User: The target is a bacterial DUF493 domain-containing protein: MTTQPPDPKLTMVYPCAWVFKVIGADPAALRAAAAEVFGDTPCAISTSNSSRTGRYHCLNLQVAVADEATRQTFHHQLKQHAAVKLVL

The starting antibody Fv, numbered sequentially along each chain: VH: QVQLVQSGAEMKKPGSSVKVSCKASGGTYIIRAIDWVRQAPGQGLEWMGGIYLNINITKYAEKFQGRLTITADRATNTAYMELSSLRFEDTAIYYCARIRTNPAAEDDNDYWGQGTLVTVSS VL: DIVMTQSPLSLPVTPGEPASISCRSNQSIDDPNGVGFFNWYLQRPGQSPQVLIYFISDRAPGVPDRFSGSGSGTDFTLKISRVEAEDVGVYYCMQIVDYTITFGPGTKVDIK

The predicted pose of the binder on its target:
Amino acid sequence: MTTQPPDPKLTMVYPCAWVFKVIGADPAALRAAAAEVFGDTPCAISTSNSSRTGRYHCLNLQVAVADEATRQTFHHQLKQHAAVKLVL
Amino acid sequence: QVQLVQSGAEMKKPGSSVKVSCKASGGTYIIRAIDWVRQAPGQGLEWMGGIYLNINITKYAEKFQGRLTITADRATNTAYMELSSLRFEDTAIYYCARIRTNPAAEDDNDYWGQGTLVTVSS
Amino acid sequence: DIVMTQSPLSLPVTPGEPASISCRSNQSIDDPNGVGFFNWYLQRPGQSPQVLIYFISDRAPGVPDRFSGSGSGTDFTLKISRVEAEDVGVYYCMQIVDYTITFGPGTKVDIK
């Protein structure tokens, strides 16, 4: 029995660690967004280099995500938070 | 102050099941994640499993897969564990705990229940 | 299977002297493909465990500064600079990787 190989782009193995990069003007507000969105979900937090102008700050949020739906939900919740200018 | 309050001690026979409750009270904390940890007499701490409500995950230690069920009820702010097919070696104190796993969270403490002694004897 | 060890398993101490407890795991918390944490707990006689140190080196609220934690990857150390009588009990290391928690076997600290 032979099957066509799956599209590599569509074959993601969960659970996995995912890094959400959130960018905004206020680093304390970015941490508050992480608290509101992730709650007690395991989350490691680190900072990245600021923008060239120093106007924006980047927070790296490494989260163990259970499935694609959870990853997309977190992405949308972060994107909709008032403190978050951009989610990479 | 938030407290995790557990149900009382249980005396059980081999082959039966036990269900232990863990209610969060004394504050505004609504259960988001609870772990269960047991300690046999004179022994160390053993993680059994945990539940993460906002992402709908329940995780079990391999040793307990198939006989441990962890649930929670947000309406009553209570988590539960049920251990089936009890054996003599399941005699232990069973703890529930909220363990801080997000450094951004404003609540920077763990909460541990007082423990529930489950004795399995003939 | 994740295995954690502690050394020593029993630590008799004289009040006022330093104490040190080592913890080693066969799984690193620094794996970039996972989310890892490392904590220290104290269980005093007849009590539930309480966190002393979370995130390797951050003292929990109310924990005196004579307690310090250090380490990385698979090797971690808890130090007590000057042991006091109230420090007796069993000390557990604990790691979290993603959603899985593992405790060390415990180190019983007692007064000589």

All structures and binding effects here are computed predictions, with no laboratory measurements behind them.

What does VH p.Ile55Trp + p.Asn102Gly do?

Advisor: It ranks far lower than the starting design. Ile55 in CDR-H2 rests against the target's helical Thr70 and Phe74, while Asn102 in CDR-H3 hydrogen-bonds to the target's Gly39 backbone and touches Cys43. The variant has no reliable binding geometry. Tryptophan may be too bulky, or glycine may loosen the loop, but the effects cannot be separated.

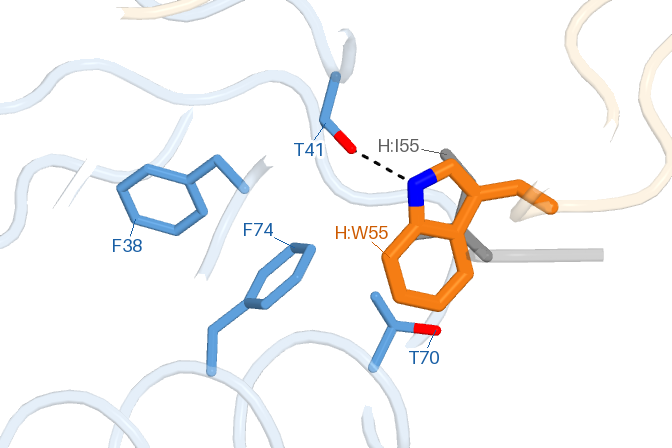
VH p.Ile55Trp near target Phe38, Thr41, Thr70 and Phe74, with the old side chain gray, the new one orange and target residues blue. Only one of the repeated predictions is pictured each time, with dashes for its possible hydrogen bonds; the text goes by what most predictions agree on, which may be fewer bonds.

User: What about VL p.Asp98Asn?

Advisor: It scores level with the starting design, which stays. This CDR-L3 residue goes from lying against the target's Ala64 to grazing it, and VH Asn102 gains a hydrogen bond to the target's Ala34 backbone. The negative charge seems dispensable beside this nonpolar residue.

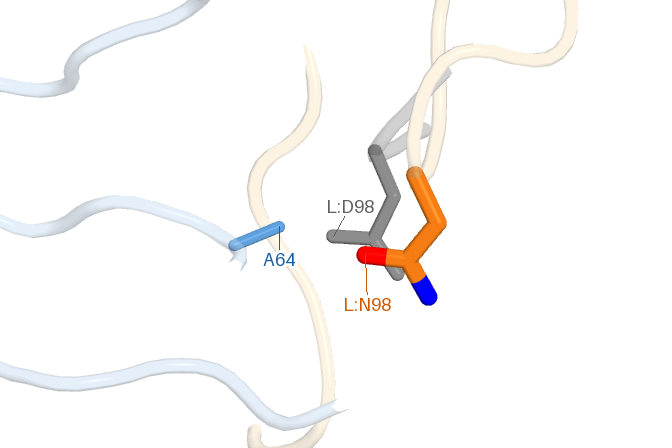
VL p.Asp98Asn with target Ala64.

User: And VL p.Gly34Pro + p.Tyr99Phe?

Advisor: The ranking hardly moves, so neither is kept. Proline, which has no backbone NH, loses the hydrogen bond from Gly34 in CDR-L1 to the target's Gln62, and VL Pro32 loses its own. In CDR-L3, Phe99 gives up tyrosine's bond to the target's Ala64 backbone but stays against Pro42 and Ala64 and reaches Pro15. Added nonpolar contact may offset the lost bonds.

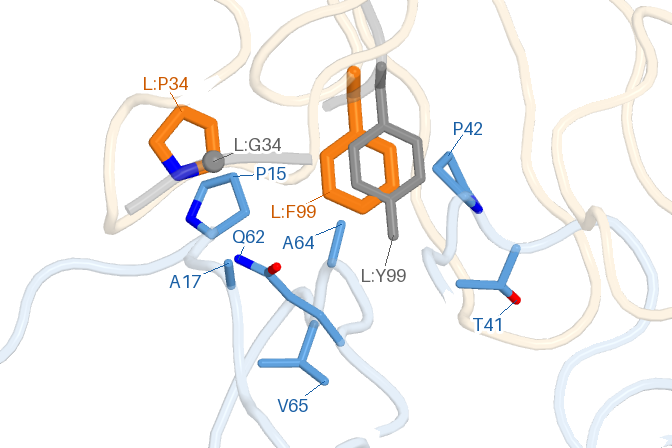
VL p.Gly34Pro + p.Tyr99Phe with target Pro15, Pro42, Gln62 and Ala64.

User: How does VH p.Arg98Ala + VL p.Asp31Glu fare?

Advisor: It scores far below the starting design. VH Arg98 in CDR-H3 forms a salt bridge with the target's Asp40, whereas VL Asp31 in CDR-L1 only brushes Gln62. With both replaced, the complex cannot be modelled reliably. Losing the salt bridge is the likelier cause, though it is not tested alone.

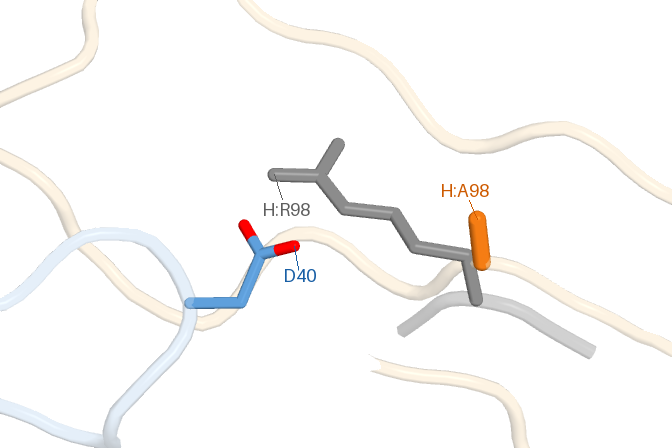
VH p.Arg98Ala with target Asp40.

User: What happens with VH p.Arg32Lys + VL p.Phe37Tyr?

Advisor: The modelled interaction gets weaker. In CDR-H1, Lys32 still touches the target's Asp40 but loses arginine's salt bridge. In CDR-L1, Tyr37 keeps phenylalanine's contacts with the target's Pro42 and Cys43 and adds a hydrogen bond to the Cys43 backbone. Either the lost bridge or the cost of burying a hydroxyl could be responsible.

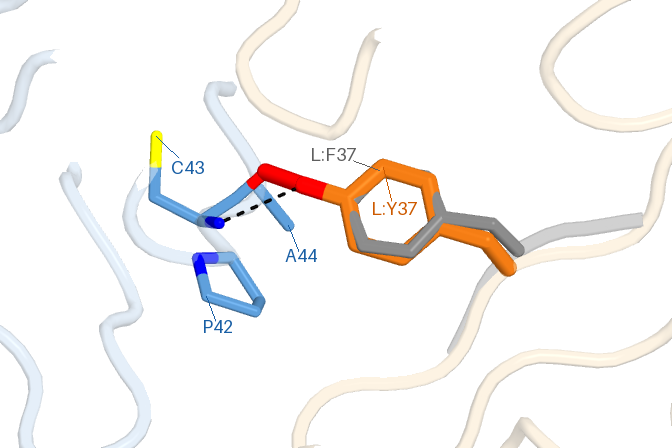
VL p.Phe37Tyr with target Pro42, Cys43 and Ala44.

User: What about VH p.Asn102Thr alone?

Advisor: The design ranks far lower and has no dependable docked arrangement. Asparagine's hydrogen bond to the target's Gly39 backbone and its fit against Cys43 probably need an amide with that reach, which the shorter, branched threonine lacks. Losing Asn102 could therefore also explain the first step.

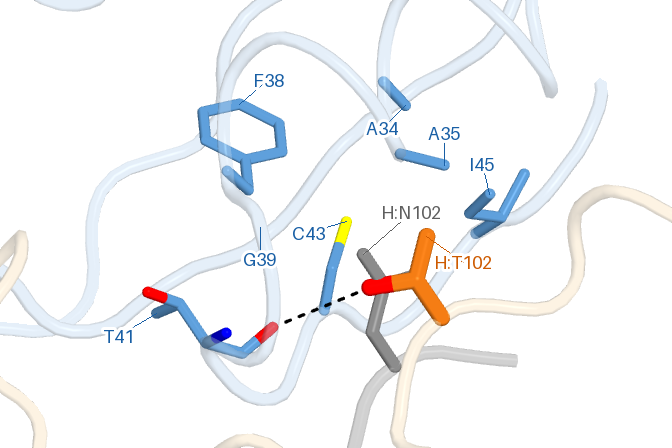
VH p.Asn102Thr with target Ala34, Gly39, Thr41 and Cys43.

User: Next is VL p.Pro32Thr + p.Val35Asn.

Advisor: This pair scores below the starting design. Thr32 loses proline's backbone hydrogen bond to the target's Gln62. Val35, also in CDR-L1, covers the target's Pro42, Cys43, Gln62, Val63 and Ala64, while Asn35 meets only Pro42 and Ala44. A polar amide plausibly suits this largely nonpolar patch poorly, though both replacements may contribute.

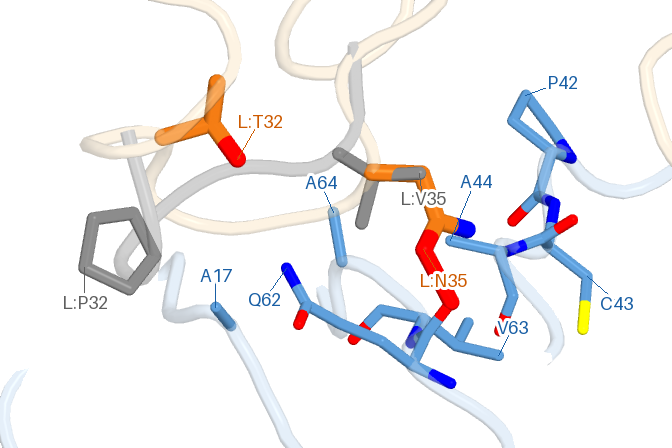
VL p.Pro32Thr + p.Val35Asn with target Pro42, Cys43, Ala44, Gln62, Val63 and Ala64.

User: What does VH p.Tyr29Phe + p.Thr101Gln give?

Advisor: A weaker modelled interaction. Without tyrosine's hydroxyl, position 29 in CDR-H1 loses its hydrogen bond to the target's Asp40. In CDR-H3, Gln101 keeps threonine's contact with the target's Pro42 and its backbone pairing with Cys43, but drops the bond to the Asp40 backbone. Both replacements loosen the hold on Asp40, which may explain the decline.

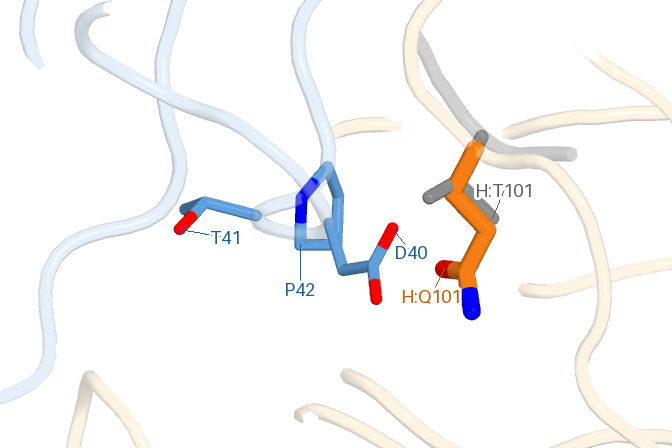
VH p.Thr101Gln with target Asp40, Thr41 and Pro42.

User: And VH p.Tyr29Leu + VL p.Pro32Leu?

Advisor: It ranks lower than the starting design. VH Leu29 cannot hydrogen-bond to the target's Asp40 and makes no lasting contact, while VL Leu32 loses the backbone bond to Gln62. VH Asn54 also loses its bonds to the target's Phe38 and Thr41, and VH Asp108 sits near the like-charged Asp40. No single cause stands out.

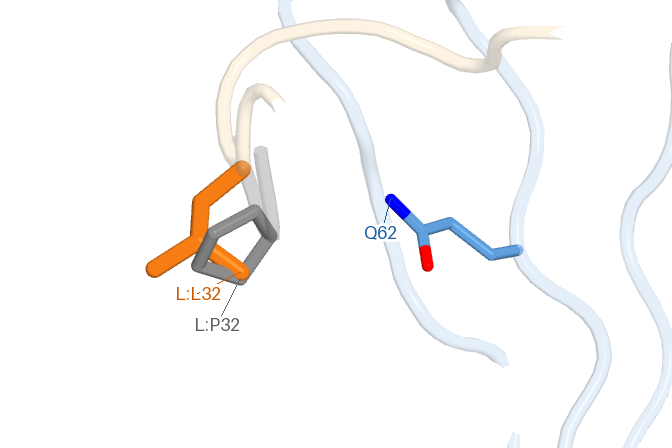
VL p.Pro32Leu with target Gln62.

User: How about VL p.Gly34Val + p.Asp98Asn?

Advisor: The pair scores above the starting design and becomes the best design so far. Val34 keeps the backbone hydrogen bond to the target's Gln62, and Asn98 stays against Ala64. Nearby, VL Val35 gains the target's Ala17 and VL Tyr99 gains Pro15. Since p.Asp98Asn alone is neutral, valine or the combination probably helps, perhaps by steadying CDR-L1.

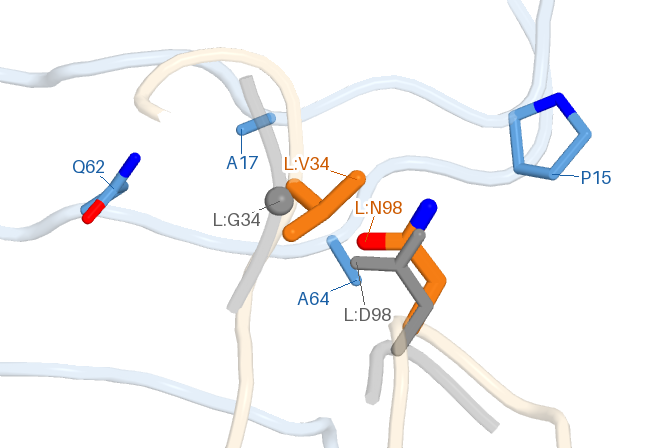
VL p.Gly34Val + p.Asp98Asn with target Pro15, Ala17, Gln62 and Ala64.

User: On that design, what does VH p.Arg32Lys do alone?

Advisor: The ranking is essentially unchanged, and Arg32 stays. Lysine again touches the target's Asp40 without the salt bridge, so that bridge seems expendable. This shifts suspicion for the earlier paired decline toward VL p.Phe37Tyr, although the background differs.

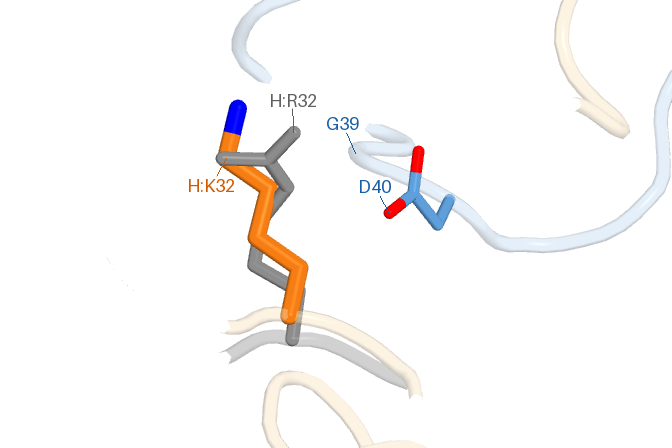
VH p.Arg32Lys with target Gly39 and Asp40.

User: And VL p.Tyr99Phe by itself?

Advisor: It scores about even with the best design so far and is not adopted. The hydrogen bond to the target's Ala64 backbone goes, but the ring keeps Pro15, Pro42 and Ala64 and adds Thr41, Val65 and Ala66. The wider contact may compensate for the missing hydroxyl.

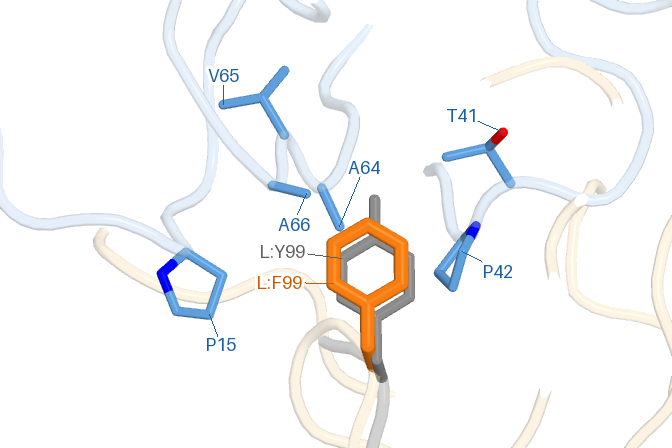
VL p.Tyr99Phe with target Pro15, Thr41, Pro42, Ala64, Val65 and Ala66.

User: What about VL p.Pro32Lys + p.Tyr99Leu?

Advisor: The modelled interaction gets weaker. Lys32 preserves the backbone bond to the target's Gln62. Leu99 touches the target's Pro42, Ala64 and Ala66, but loses Pro15 and the bond to Ala64. Given that phenylalanine is tolerated, an aromatic ring may matter here, though losing proline's rigidity could also count.

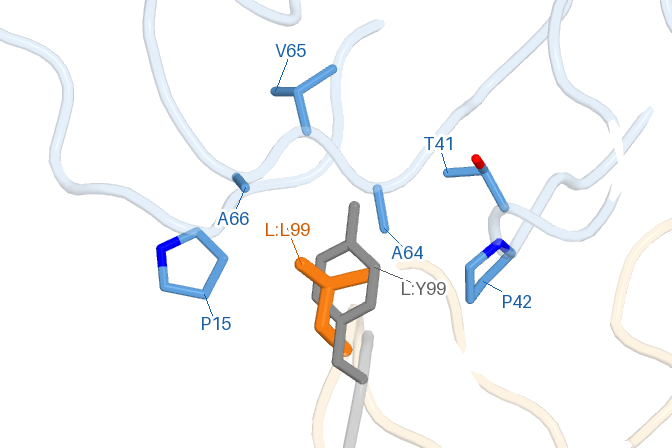
VL p.Tyr99Leu with target Pro15, Pro42, Ala64 and Ala66.

User: What comes of VH p.Pro103Glu + VL p.Phe37Leu?

Advisor: It ranks higher, and both replacements are carried forward. In CDR-H3, Glu103 keeps proline's contact with the target's Ile45 and adds hydrogen bonds to the Ile45 backbone and, through its own backbone, to Arg31 and Cys43. Unlike proline, it has a backbone NH to offer that strand. VH Glu106 also gains a salt bridge with the target's Arg31.

VL Leu37 trades the target's Pro42 and Cys43 for Ala44, and VH Ile55 leaves Thr70 and Phe74. The new polar contacts plausibly outweigh the losses, but neither replacement is isolated.

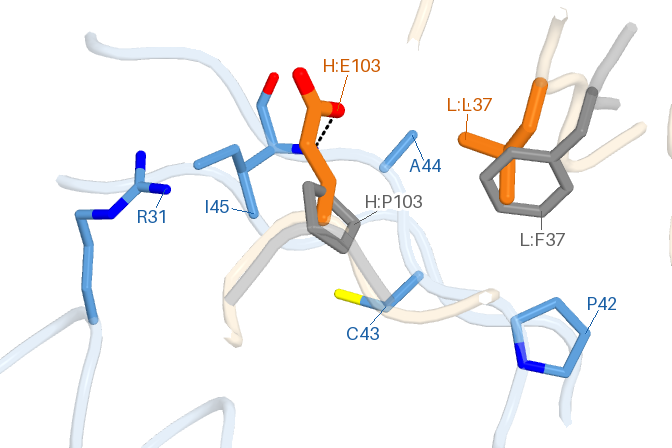
VH p.Pro103Glu + VL p.Phe37Leu with target Arg31, Pro42, Cys43, Ala44 and Ile45.

User: Then VH p.Asn102Thr + p.Glu106Asn?

Advisor: This scores far below the best design so far. Thr102 loses the bond to the target's Gly39 backbone and only skims Cys43, while the neutral Asn106 gives up the salt bridge to Arg31. Threonine already causes a large drop alone, so the cost of losing Glu106 is uncertain.

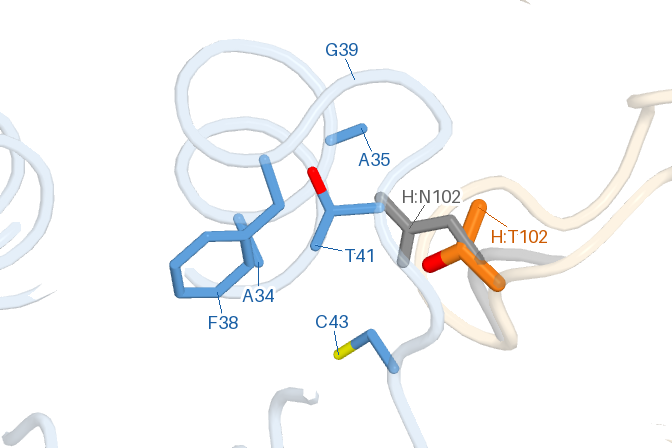
VH p.Asn102Thr with target Gly39, Thr41 and Cys43.

User: What does VH p.Glu103Arg do?

Advisor: The design ranks lower, so Glu103 stays. Arginine keeps the backbone pairing with the target's Cys43 and still touches Ile45, but the hydrogen bonds to Arg31 and the Ile45 backbone disappear. A positive side chain is probably a poor acceptor's substitute here, and the target's nearby Arg31 may repel it.

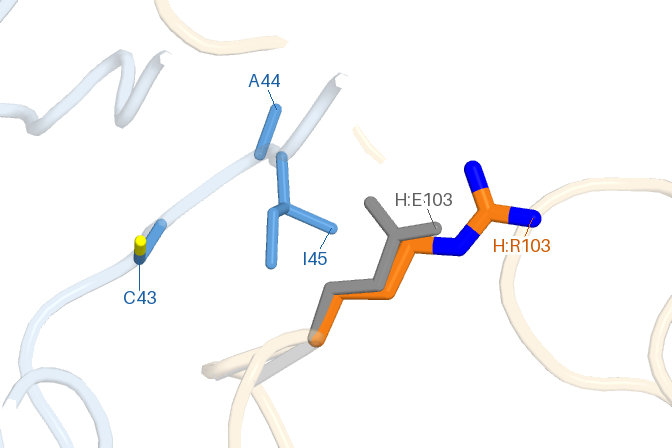
VH p.Glu103Arg with target Cys43, Ala44 and Ile45.

User: And VH p.Ala33Ser?

Advisor: The modelled interaction gets stronger, and serine is kept. Ala33 in CDR-H1 simply rests against the target's Asp40. Ser33 holds that contact and adds hydrogen bonds from both its side chain and its backbone. A small hydroxyl seems to satisfy the carboxylate without crowding it.

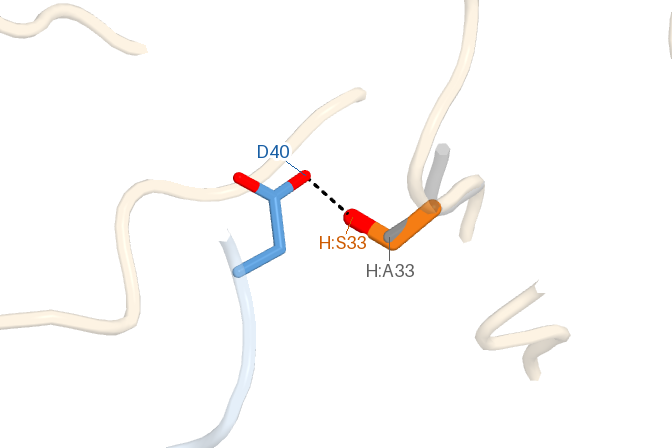
VH p.Ala33Ser with target Asp40.

User: Which design is best overall?

Advisor: The one carrying VH p.Ala33Ser + p.Pro103Glu and VL p.Gly34Val + p.Phe37Leu + p.Asp98Asn. It ranks far higher than the starting design, and its interface is predicted with confidence.

Its sequence: VH: QVQLVQSGAEMKKPGSSVKVSCKASGGTYIIRSIDWVRQAPGQGLEWMGGIYLNINITKYAEKFQGRLTITADRATNTAYMELSSLRFEDTAIYYCARIRTNEAAEDDNDYWGQGTLVTVSS VL: DIVMTQSPLSLPVTPGEPASISCRSNQSIDDPNVVGLFNWYLQRPGQSPQVLIYFISDRAPGVPDRFSGSGSGTDFTLKISRVEAEDVGVYYCMQIVNYTITFGPGTKVDIK

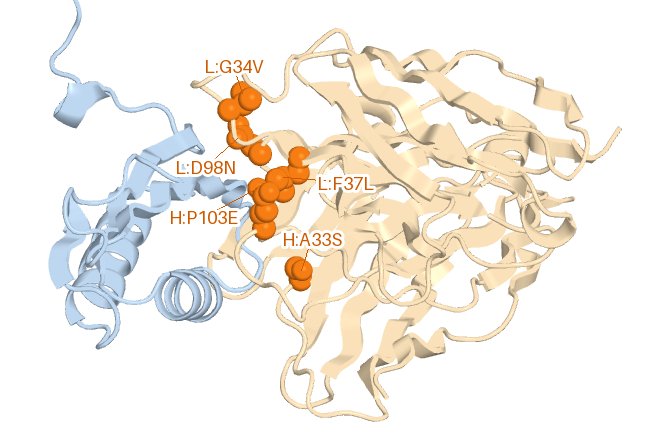
The whole final complex, with the target pale blue, the binder pale orange and side chains that differ from the start as orange spheres.

User: What does this target want from a binder?

Advisor: The predictions favor surrounding the target's loop residue Asp40 with hydrogen-bond donors and positive charge: VH Tyr29, Ser33, Thr101 and Arg98, with arginine or lysine at VH 32. Serine's benefit is shown alone, while support for Tyr29, Thr101 and Arg98 comes from paired replacements.

Along the target's Gly39 to Ile45, they favor backbone pairing from CDR-H3, asparagine at VH 102 and glutamate at VH 103, with VH Glu106 facing the target's Arg31. The largely nonpolar surface around the target's Pro15, Ala17, Pro42 and Ala64 suits VL Val35 and an aromatic ring at VL 99, with VL Pro32 and Val34 bonding to Gln62 through their backbones.

The clearest replacements to avoid are threonine at VH 102 and arginine at VH 103. Paired steps also argue, less firmly, against removing VH Arg98, stripping the hydroxyls around the target's Asp40, or adding polar groups at VL 35 and 37.